Scientist: Let's begin with the starting design, a 93-residue minibinder, and how it sits on a bacterial methylated-DNA--protein-cysteine methyltransferase, a DNA repair protein. The sequence we have may be only one domain of it.
Target: MLNSKNQYKNICQFSYIDTPIGNMLAIFSQGKLCLLEFLERKMLETELNQVIADKKCQFEFINTEANPPAQILQTQLDEYFAGKRTEFDMPLDTVGTQFQREVWQTLQTIEYGKTISYQDEAKQMGKPTAMRAVANANGKNKISIIIPCHRVIRKSGDIGGYGGGVWRKRYLLELEHNIT
Starting binder: MRRPRLLRGAPPSDLDPAARVRRARIDNARDAAGRPLKIEIDLFRLPPPPGGPPGEEQYVAVVTETDPDGETASLVYPVGPSAREAIEEAEAD

The predicted pose of the binder on its target:
Amino acid sequence: MLNSKNQYKNICQFSYIDTPIGNMLAIFSQGKLCLLEFLERKMLETELNQVIADKKCQFEFINTEANPPAQILQTQLDEYFAGKRTEFDMPLDTVGTQFQREVWQTLQTIEYGKTISYQDEAKQMGKPTAMRAVANANGKNKISIIIPCHRVIRKSGDIGGYGGGVWRKRYLLELEHNIT
Amino acid sequence: MRRPRLLRGAPPSDLDPAARVRRARIDNARDAAGRPLKIEIDLFRLPPPPGGPPGEEQYVAVVTETDPDGETASLVYPVGPSAREAIEEAEAD
């Protein structure tokens, strides 16, 4: 079935989220978080279109203070950046290929304050020869911070890339090390 | 309003259009009343502040929301400390 974006009947809510390292968009489908992304993300429009196509939805803008899932998200992120939260309790609804979702599930097992290599990530998935594809899927993560792709670094110890800018990845890693 | 406004004395109407380096559009959005809402997210590269170190370009994101009556609201957010961040982001993807 081929529908235009303006003809979709499902509603996904979006709200803005404030963080010390920049403002973000949050998209919710049926109360589950499916996108959390920095406003200047290079691939933002592509990611938004992928959410629209997957959910067959239109977006409804709701101020964060009037959107209960966004209020909860804002509170947990405030606690995280204050060093008072190490795990998130947010229902997630990831949008991506089956392989991408498997990679993102593996990312969610990486503990706060820990890092693994891209090679270790591929091994944990049982796909040790797929390191390049795994690294690519990390870069397609649409739920920044909560799905902790920032916790994967190169085997050399080099930070590697980050879709929200390497300076943010460095910030997040430093924040998490000061507590653990 | 709870969202940040222009932070460095550069209101949205004063931004040079040629300084825009990226635009994302959300044209599939509605306000709470169900009316169409157009959202544009622009990334601007600003020159370094006068007297600052060379190579300290600043980036700002401007979110513009336009309702069906043509009325607009803009939010301005500082983005990262340098142009190097944008290059490293591109290489990671």

Colleague: The binder lays its strands and the loops beside them against the target's strands around Y16, N23 and F59, the L39-K42 loop, and the helix holding L44 and L48. Binder I26 packs on target L48 and F59. N28 and R30 sit in a loop along target C57-F61, and R30 hydrogen-bonds Q58. V63, E65 and Y77 cover target Y16, N23 and L39, while P81, E85 and E89 on the helix reach the W167 region. Both the structures and the binding outcomes are computed from modelled complexes, and none of this has been measured.

Scientist: Start with N28L, in the loop after the first strand. Asparagine there packs on target K5, I52 and Q58 and hydrogen-bonds the backbone of C57. What does leucine do?

Colleague: This variant is expected to be a weaker binder, so the parent sequence stays. L28 still packs on I52 and Q58 and keeps the backbone pairing with F59, but it loses K5 and the C57 hydrogen bond. The pose also shifts, and binder L37 comes off target F61. Leucine's greasy contacts probably don't repay those losses in this pose.

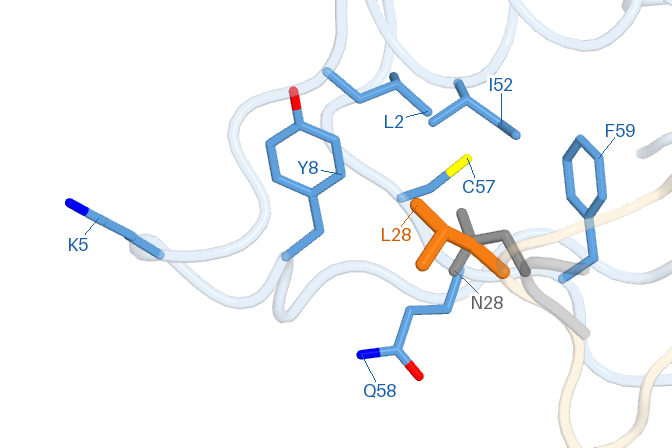
Close-up of N28L, with the old side chain in gray, the new one in orange and target residues including K5, I52, C57, Q58 and F59 in blue. Throughout, dashed lines are the polar contacts of just the one model drawn; the discussion ignores those that don't recur across predictions.

Scientist: Next is a triple, I26R + G80L + E89H. I26 is buried against L48 and F59, G80 grazes W167, and E89 packs on G163.

Colleague: It is expected to be a much weaker binder than the parent sequence, which is kept. The model finds no placement it can trust, so there are no new contacts to read. A charged arginine in the greasy pocket at I26 is a plausible cause, but the substitutions came together and can't be separated.

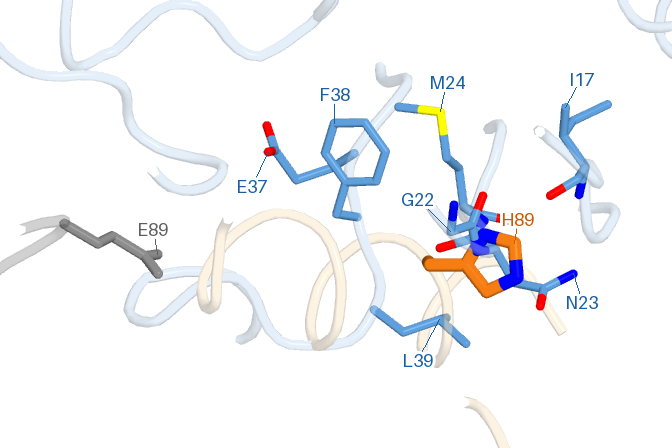
Close-up of E89H, the variant laid onto the earlier design's pose, with target residues including N23, F38 and L39.

Scientist: What about P4R, in the N-terminal loop? The proline only grazes target N23.

Colleague: Predicted binding is about the same, and the parent sequence is unchanged. R4 finds no lasting partner on the target. A proline that did little is replaced by an arginine that does little, which fits the flat result.

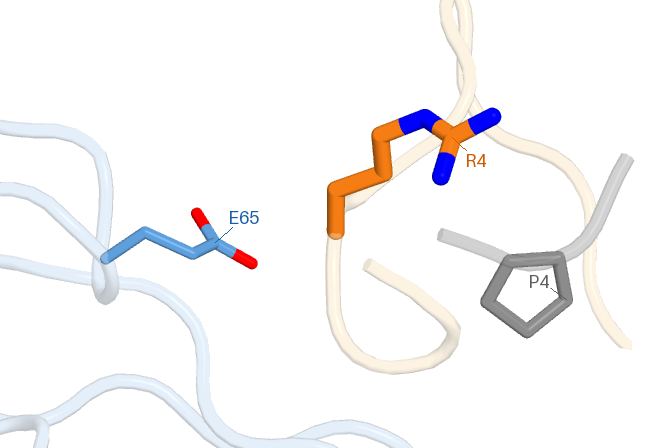
Close-up of P4R, the old binder laid onto the new pose, with target residue E65.

Scientist: Then P4S + A29Y + E65L. Alanine 29 lightly touches target F14 and F59, and the binder's E65, on the third strand, hydrogen-bonds target Y16.

Colleague: A much weaker binder is expected, and the substitutions are dropped. Again the model can't settle on a pose. Leucine can't make the side-chain hydrogen bond to Y16, and tyrosine is far bulkier than alanine; either could hurt, but this variant doesn't say which does.

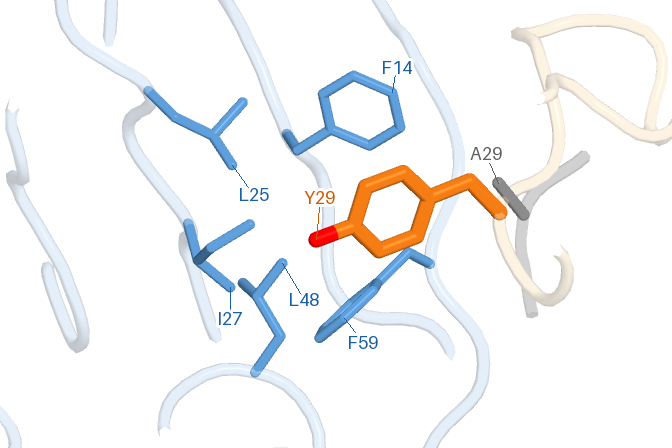
Close-up of A29Y, with target residues F14, L25, I27, L48 and F59.

Scientist: Take position 65 by itself, then: E65R, swapping a negative side chain for a longer, positive one.

Colleague: That variant is expected to be a weaker binder, and the parent sequence stands. R65 packs on target F61, but the hydrogen bond to Y16 is gone and the pose moves. Losing that polar partner likely costs more than the new packing returns.

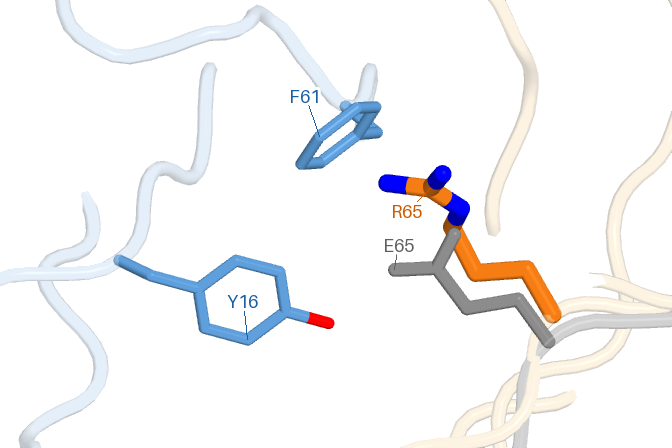
Close-up of E65R, with target residues Y16 and F61.

Scientist: And R22Q, on the first strand? That arginine hydrogen-bonds the backbone of target E40 and packs on K42.

Colleague: No real change is expected in binding, so the parent sequence carries on. Q22 gives up K42 but keeps the hydrogen bond to the E40 backbone and adds one to the backbone of R41, with some shift in pose. Glutamine is polar too, which probably explains why it can stand in here.

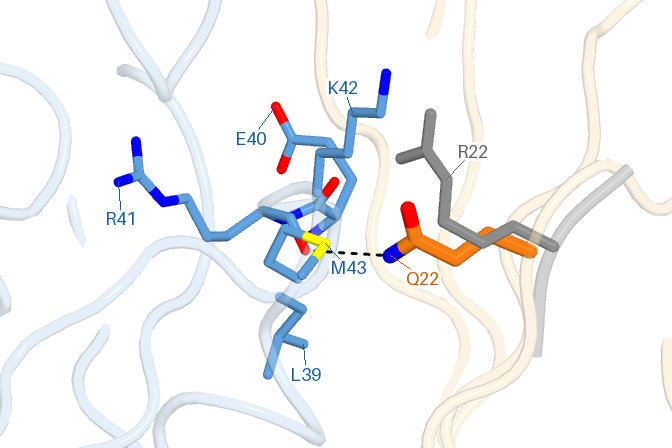
Close-up of R22Q, with target residues including E40, R41 and K42.

Scientist: R30A removes nearly a whole side chain. R30 bonds target Q58 through that side chain, and pairs with F59 and F61 through its backbone.

Colleague: Here the variant is expected to be a weaker binder, and R30 is retained. A30 keeps the backbone pairing, but alanine has nothing to offer Q58. The pose shifts as well, and binder P81 leaves target W167. The missing polar contact is the likeliest reason for the drop.

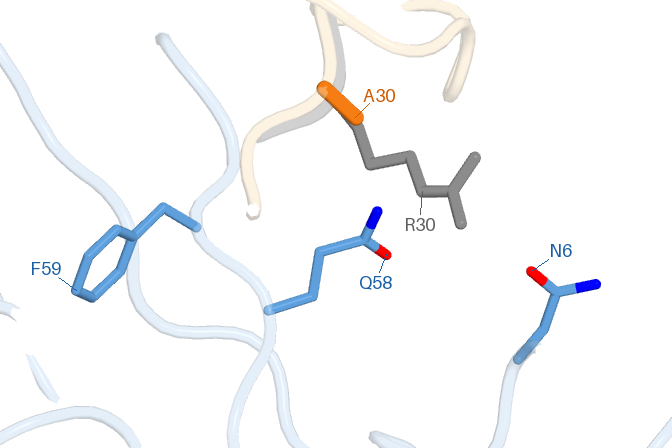
Close-up of R30A, with target residues N6, Q58 and F59.

Scientist: Now R2E + V63A + V79P. R2 is a loop residue brushing target D18, V63 packs on Y16 and L39, and V79 packs on E40.

Colleague: Together they are expected to make a weaker binder, so none is carried forward. A63 holds Y16 but loses L39, P79 loses E40, and E2 only brushes P20. Binder R3 and L75 pick up P20 and Y16 in a shifted pose, without rescuing the prediction. Smaller side chains cover less surface, which may matter at 63, though the blame can't be divided.

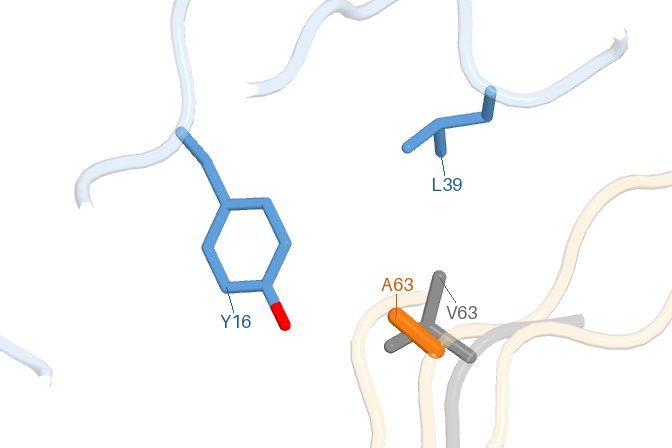
Close-up of V63A, with target residues Y16 and L39.

Scientist: Back to position 28 with N28H, an aromatic ring that can still hydrogen-bond.

Colleague: The parent sequence survives this one too, because the variant is expected to be a weaker binder. H28 turns to the target's N-terminus, packing on L2, N3, N6 and I52 and bonding the backbone of N3. It keeps the pairing with F59 but gives up K5, Q58 and the C57 backbone. The larger ring may not fit the original spot, since the pose shifts.

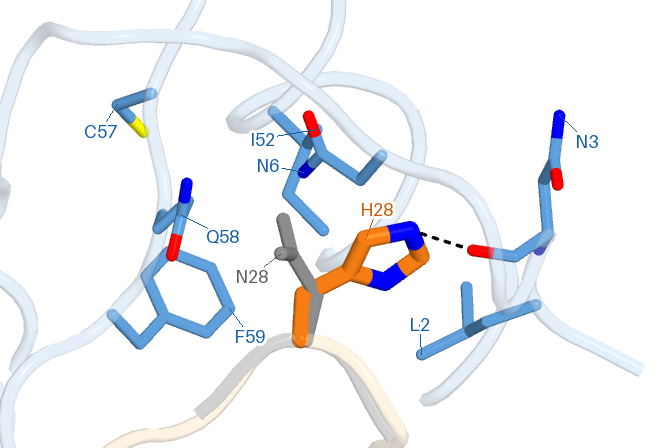
Close-up of N28H, with target residues including N3, N6, I52, C57 and F59.

Scientist: V21I is a gentler substitution, at a first-strand position with no steady target contact.

Colleague: Binding is predicted to hold level, and V21 stays. Isoleucine doesn't gain a steady contact either, although the pose shifts a little. One more carbon group facing no target residue has little to act on.

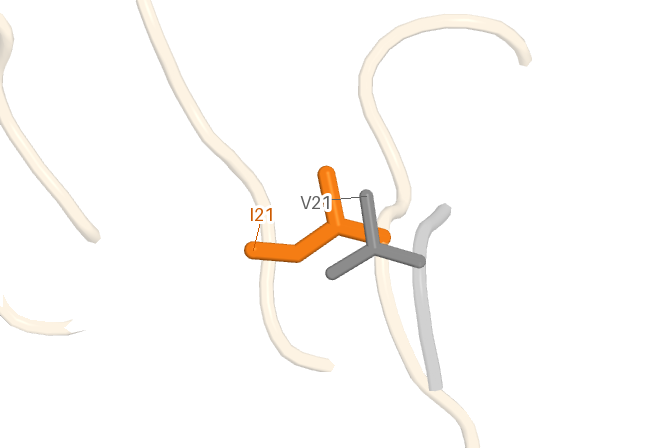
Close-up of V21I, where no target residue is close enough to be drawn.

Scientist: How about I26Y + I39W + D93T? I26 packs on target L48 and F59, I39 packs on F14, and D93 is the last residue, touching nothing.

Colleague: A far weaker binder is expected, and the parent sequence is kept. No dependable pose emerges, so the new contacts are unknown. Large aromatic rings may be too big for the space that the two isoleucines fill, but the test doesn't separate them.

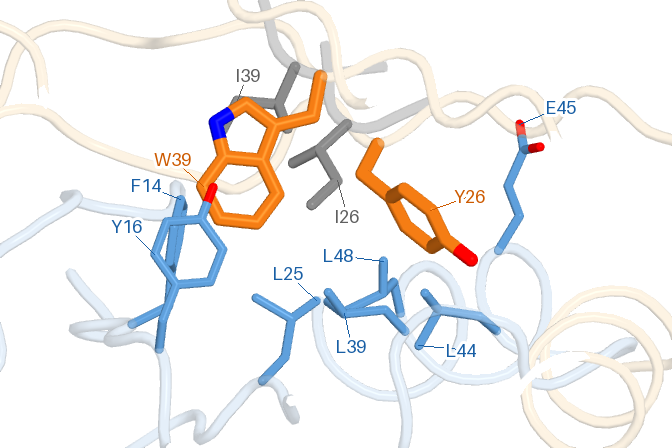
Close-up of I26Y and I39W, the variant laid onto the earlier design's pose, with target residues including F14, L25, L39 and L48.

Scientist: E65H returns to the third strand, where glutamate hydrogen-bonds target Y16.

Colleague: It is expected to be a stronger binder, and becomes the new parent sequence. H65 keeps the hydrogen bond to Y16 and also packs on Y16 and F61. Histidine is both polar and aromatic, so it can plausibly do both jobs beside two aromatic residues, whereas arginine gained F61 only by losing the bond.

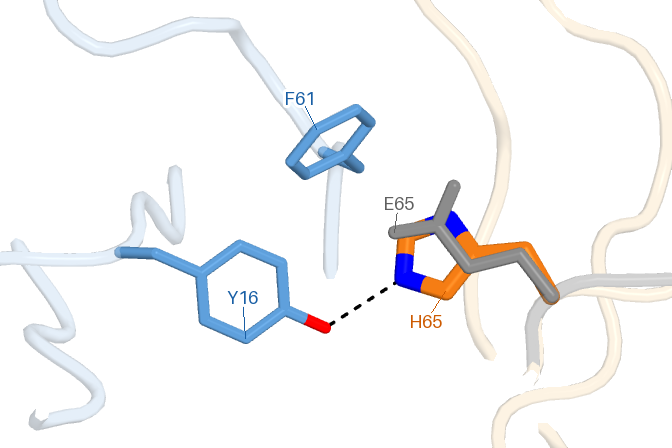
Close-up of E65H, with target residues Y16 and F61.

Scientist: With H65 in place, try E89K near the end of the helix. E89 now packs on target V166.

Colleague: Expected binding is much the same, so E89 remains. K89 has no steady contact, while binder Y77 gains a hydrogen bond to target E40 as the pose shifts. A small loss and a small gain may simply cancel.

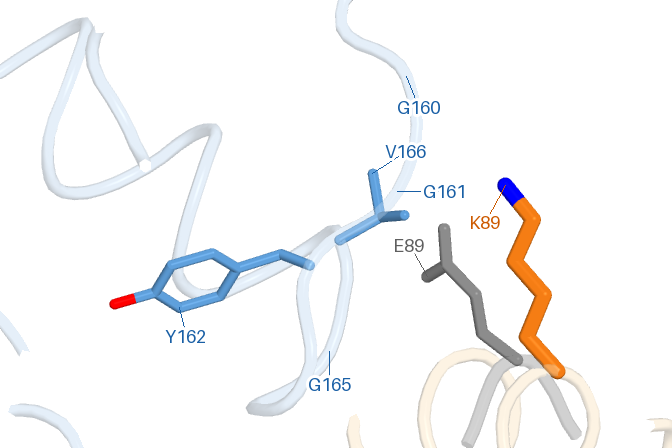
Close-up of E89K, with target residues including Y162, G165 and V166.

Scientist: R3N shortens a loop arginine that forms a salt bridge with the target's own E65 and both bonds and packs on Q74.

Colleague: The variant is predicted to bind about as well as the parent sequence, which is not replaced. N3 still packs on Q74 but loses the salt bridge and the hydrogen bond. Perhaps those polar contacts, at the edge of the interface, add little in this pose.

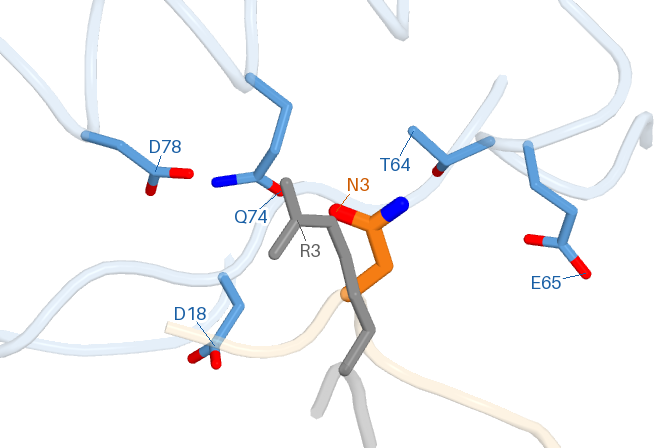
Close-up of R3N, with target residues including E65, Q74 and D78.

Scientist: L37F puts an aromatic ring where leucine packs on target F61.

Colleague: That is expected to be a weaker binder, so L37 stays. The listed contacts don't explain it: F37 packs on F61 just as leucine did. The ring's extra bulk could be a strain, but that is only a guess.

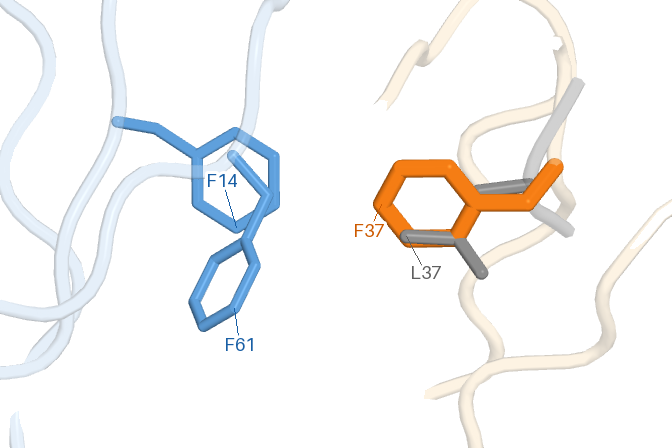
Close-up of L37F, with target residues F14 and F61.

Scientist: Now N28L again, this time beside H65. In this parent sequence, N28 packs on target I52 and bonds the backbone of C57.

Colleague: In this setting the same substitution is expected to be a stronger binder, and it is carried forward. L28 again gives up the C57 bond, but now packs on K5, I52 and Q58 while keeping the pairing with F59. The pose shifts, and binder R3, I26 and L75 gain contacts with D18, L25 and Y16. The likely difference is that leucine adds greasy contact here, where in the starting design it lost K5.

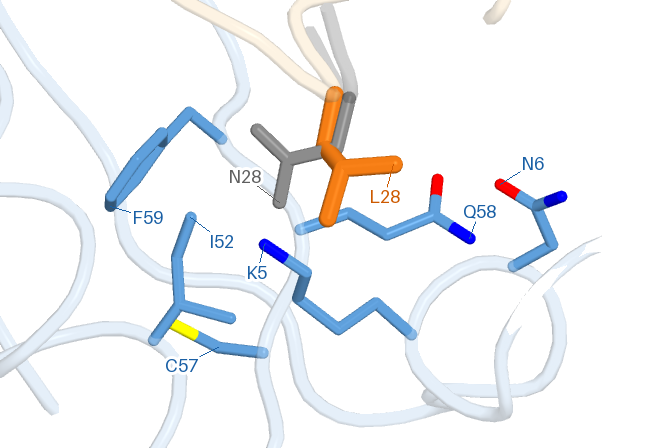
Close-up of N28L in the later parent sequence, with target residues including K5, I52, C57, Q58 and F59.

Scientist: On top of that, P4R + I39V + S82L. P4 now packs on target D18, I39 packs on F14, and S82 barely meets W167.

Colleague: The combination is expected to be a stronger binder, and becomes the parent sequence. R4 now forms a salt bridge with D18 and hydrogen-bonds N23 and the backbone of T19, while its own backbone bonds D18. V39 only grazes F14 and Y16, and L82 has no steady contact. V63 and Y77 also gain packing on Y16, L39 and E40. Positive R4 facing negative D18 is the most visible gain, but the three weren't tested apart, and P4R alone did nothing for the starting design.

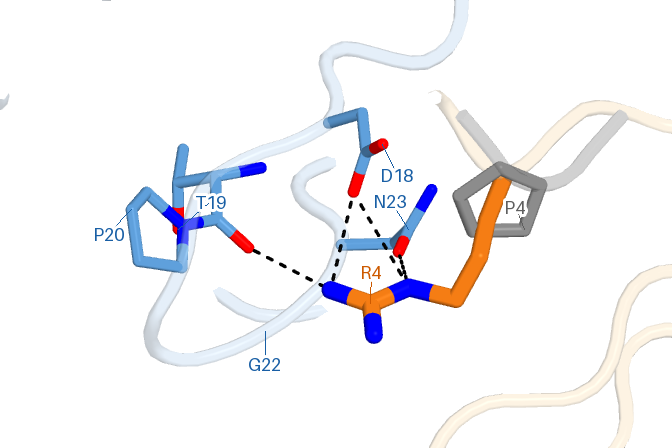
Close-up of P4R, with target residues D18, T19, P20, G22 and N23.

Scientist: And A24S + L43T + A61T, all on strands? A24 packs on target E45, L43 packs on E40, and A61 brushes E40.

Colleague: This one is expected to be a weaker binder, and the parent sequence holds. T61 gains a hydrogen bond to E40 and packing on L39, and T43 still packs on E40, but S24 only grazes its neighbours. Farther off, R4 loses its salt bridge with D18 and its bond to the T19 backbone, and R3 leaves D18. Losing that charge pairing may outweigh the gains, though no single substitution can be blamed.

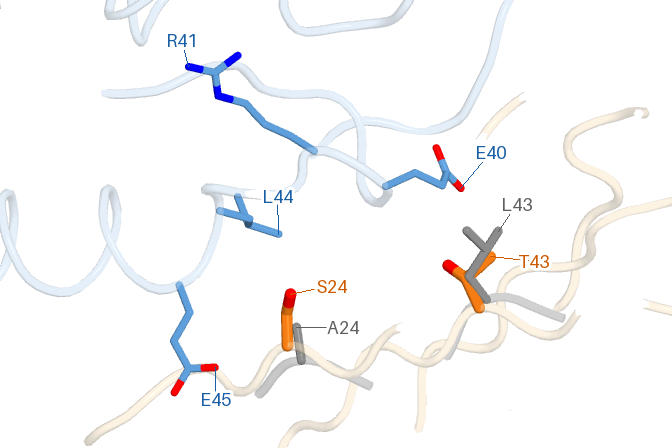
Close-up of A24S and L43T, with target residues E40, R41, L44 and E45.

Scientist: So which sequence is left standing?

Colleague: The parent sequence from before that last variant, carrying P4R, N28L, I39V, E65H and S82L. It is expected to be a much stronger binder than the starting design.
Final binder: MRRRRLLRGAPPSDLDPAARVRRARIDLARDAAGRPLKVEIDLFRLPPPPGGPPGEEQYVAVVTHTDPDGETASLVYPVGPLAREAIEEAEAD

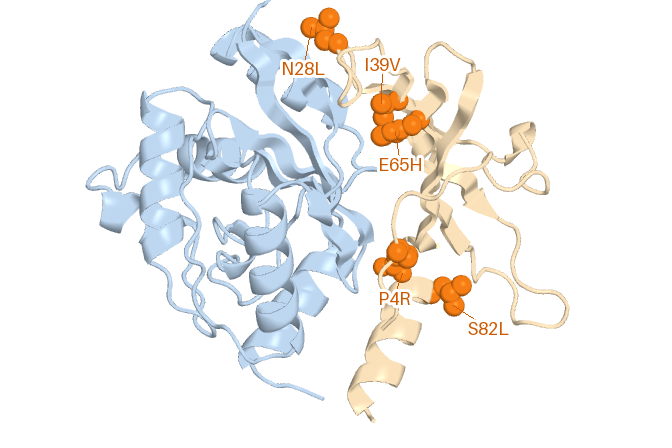
The whole final complex, target in pale blue and binder in pale orange, with the side chains that differ from the start as orange spheres.

Scientist: What does this target want from a binder, then?

Colleague: The predictions favor a greasy core with polar contacts around it. At 26, isoleucine packs on target F14, L25, L48 and F59; both variants that replaced it, with arginine or tyrosine, lost a reliable pose, though always alongside other substitutions. At 28, leucine suits K5, I52 and Q58, but only once H65 is present, so it depends on its surroundings. V63, L75 and Y77 cover Y16, N23 and L39, and trimming 63 to alanine came with a predicted loss, again in a group.

Position 65 wants a side chain that bonds Y16 and also packs on the aromatic residues there: histidine is favored over glutamate, and arginine is disfavored. Position 30 wants a side chain that reaches Q58, as arginine does and alanine can't. Near D18, a positive residue at 4 looks useful when the pose brings it close, though its share of the gain is unproven.

Positions 21, 22 and 89 tolerate the substitutions tried, as did 3 before the later changes. What to avoid is charge or excess bulk in the greasy core, phenylalanine at 37, and the loss of polar partners at 30 and 65. It also pays to retest a substitution after the parent sequence changes, since N28L went from a predicted loss to a predicted gain.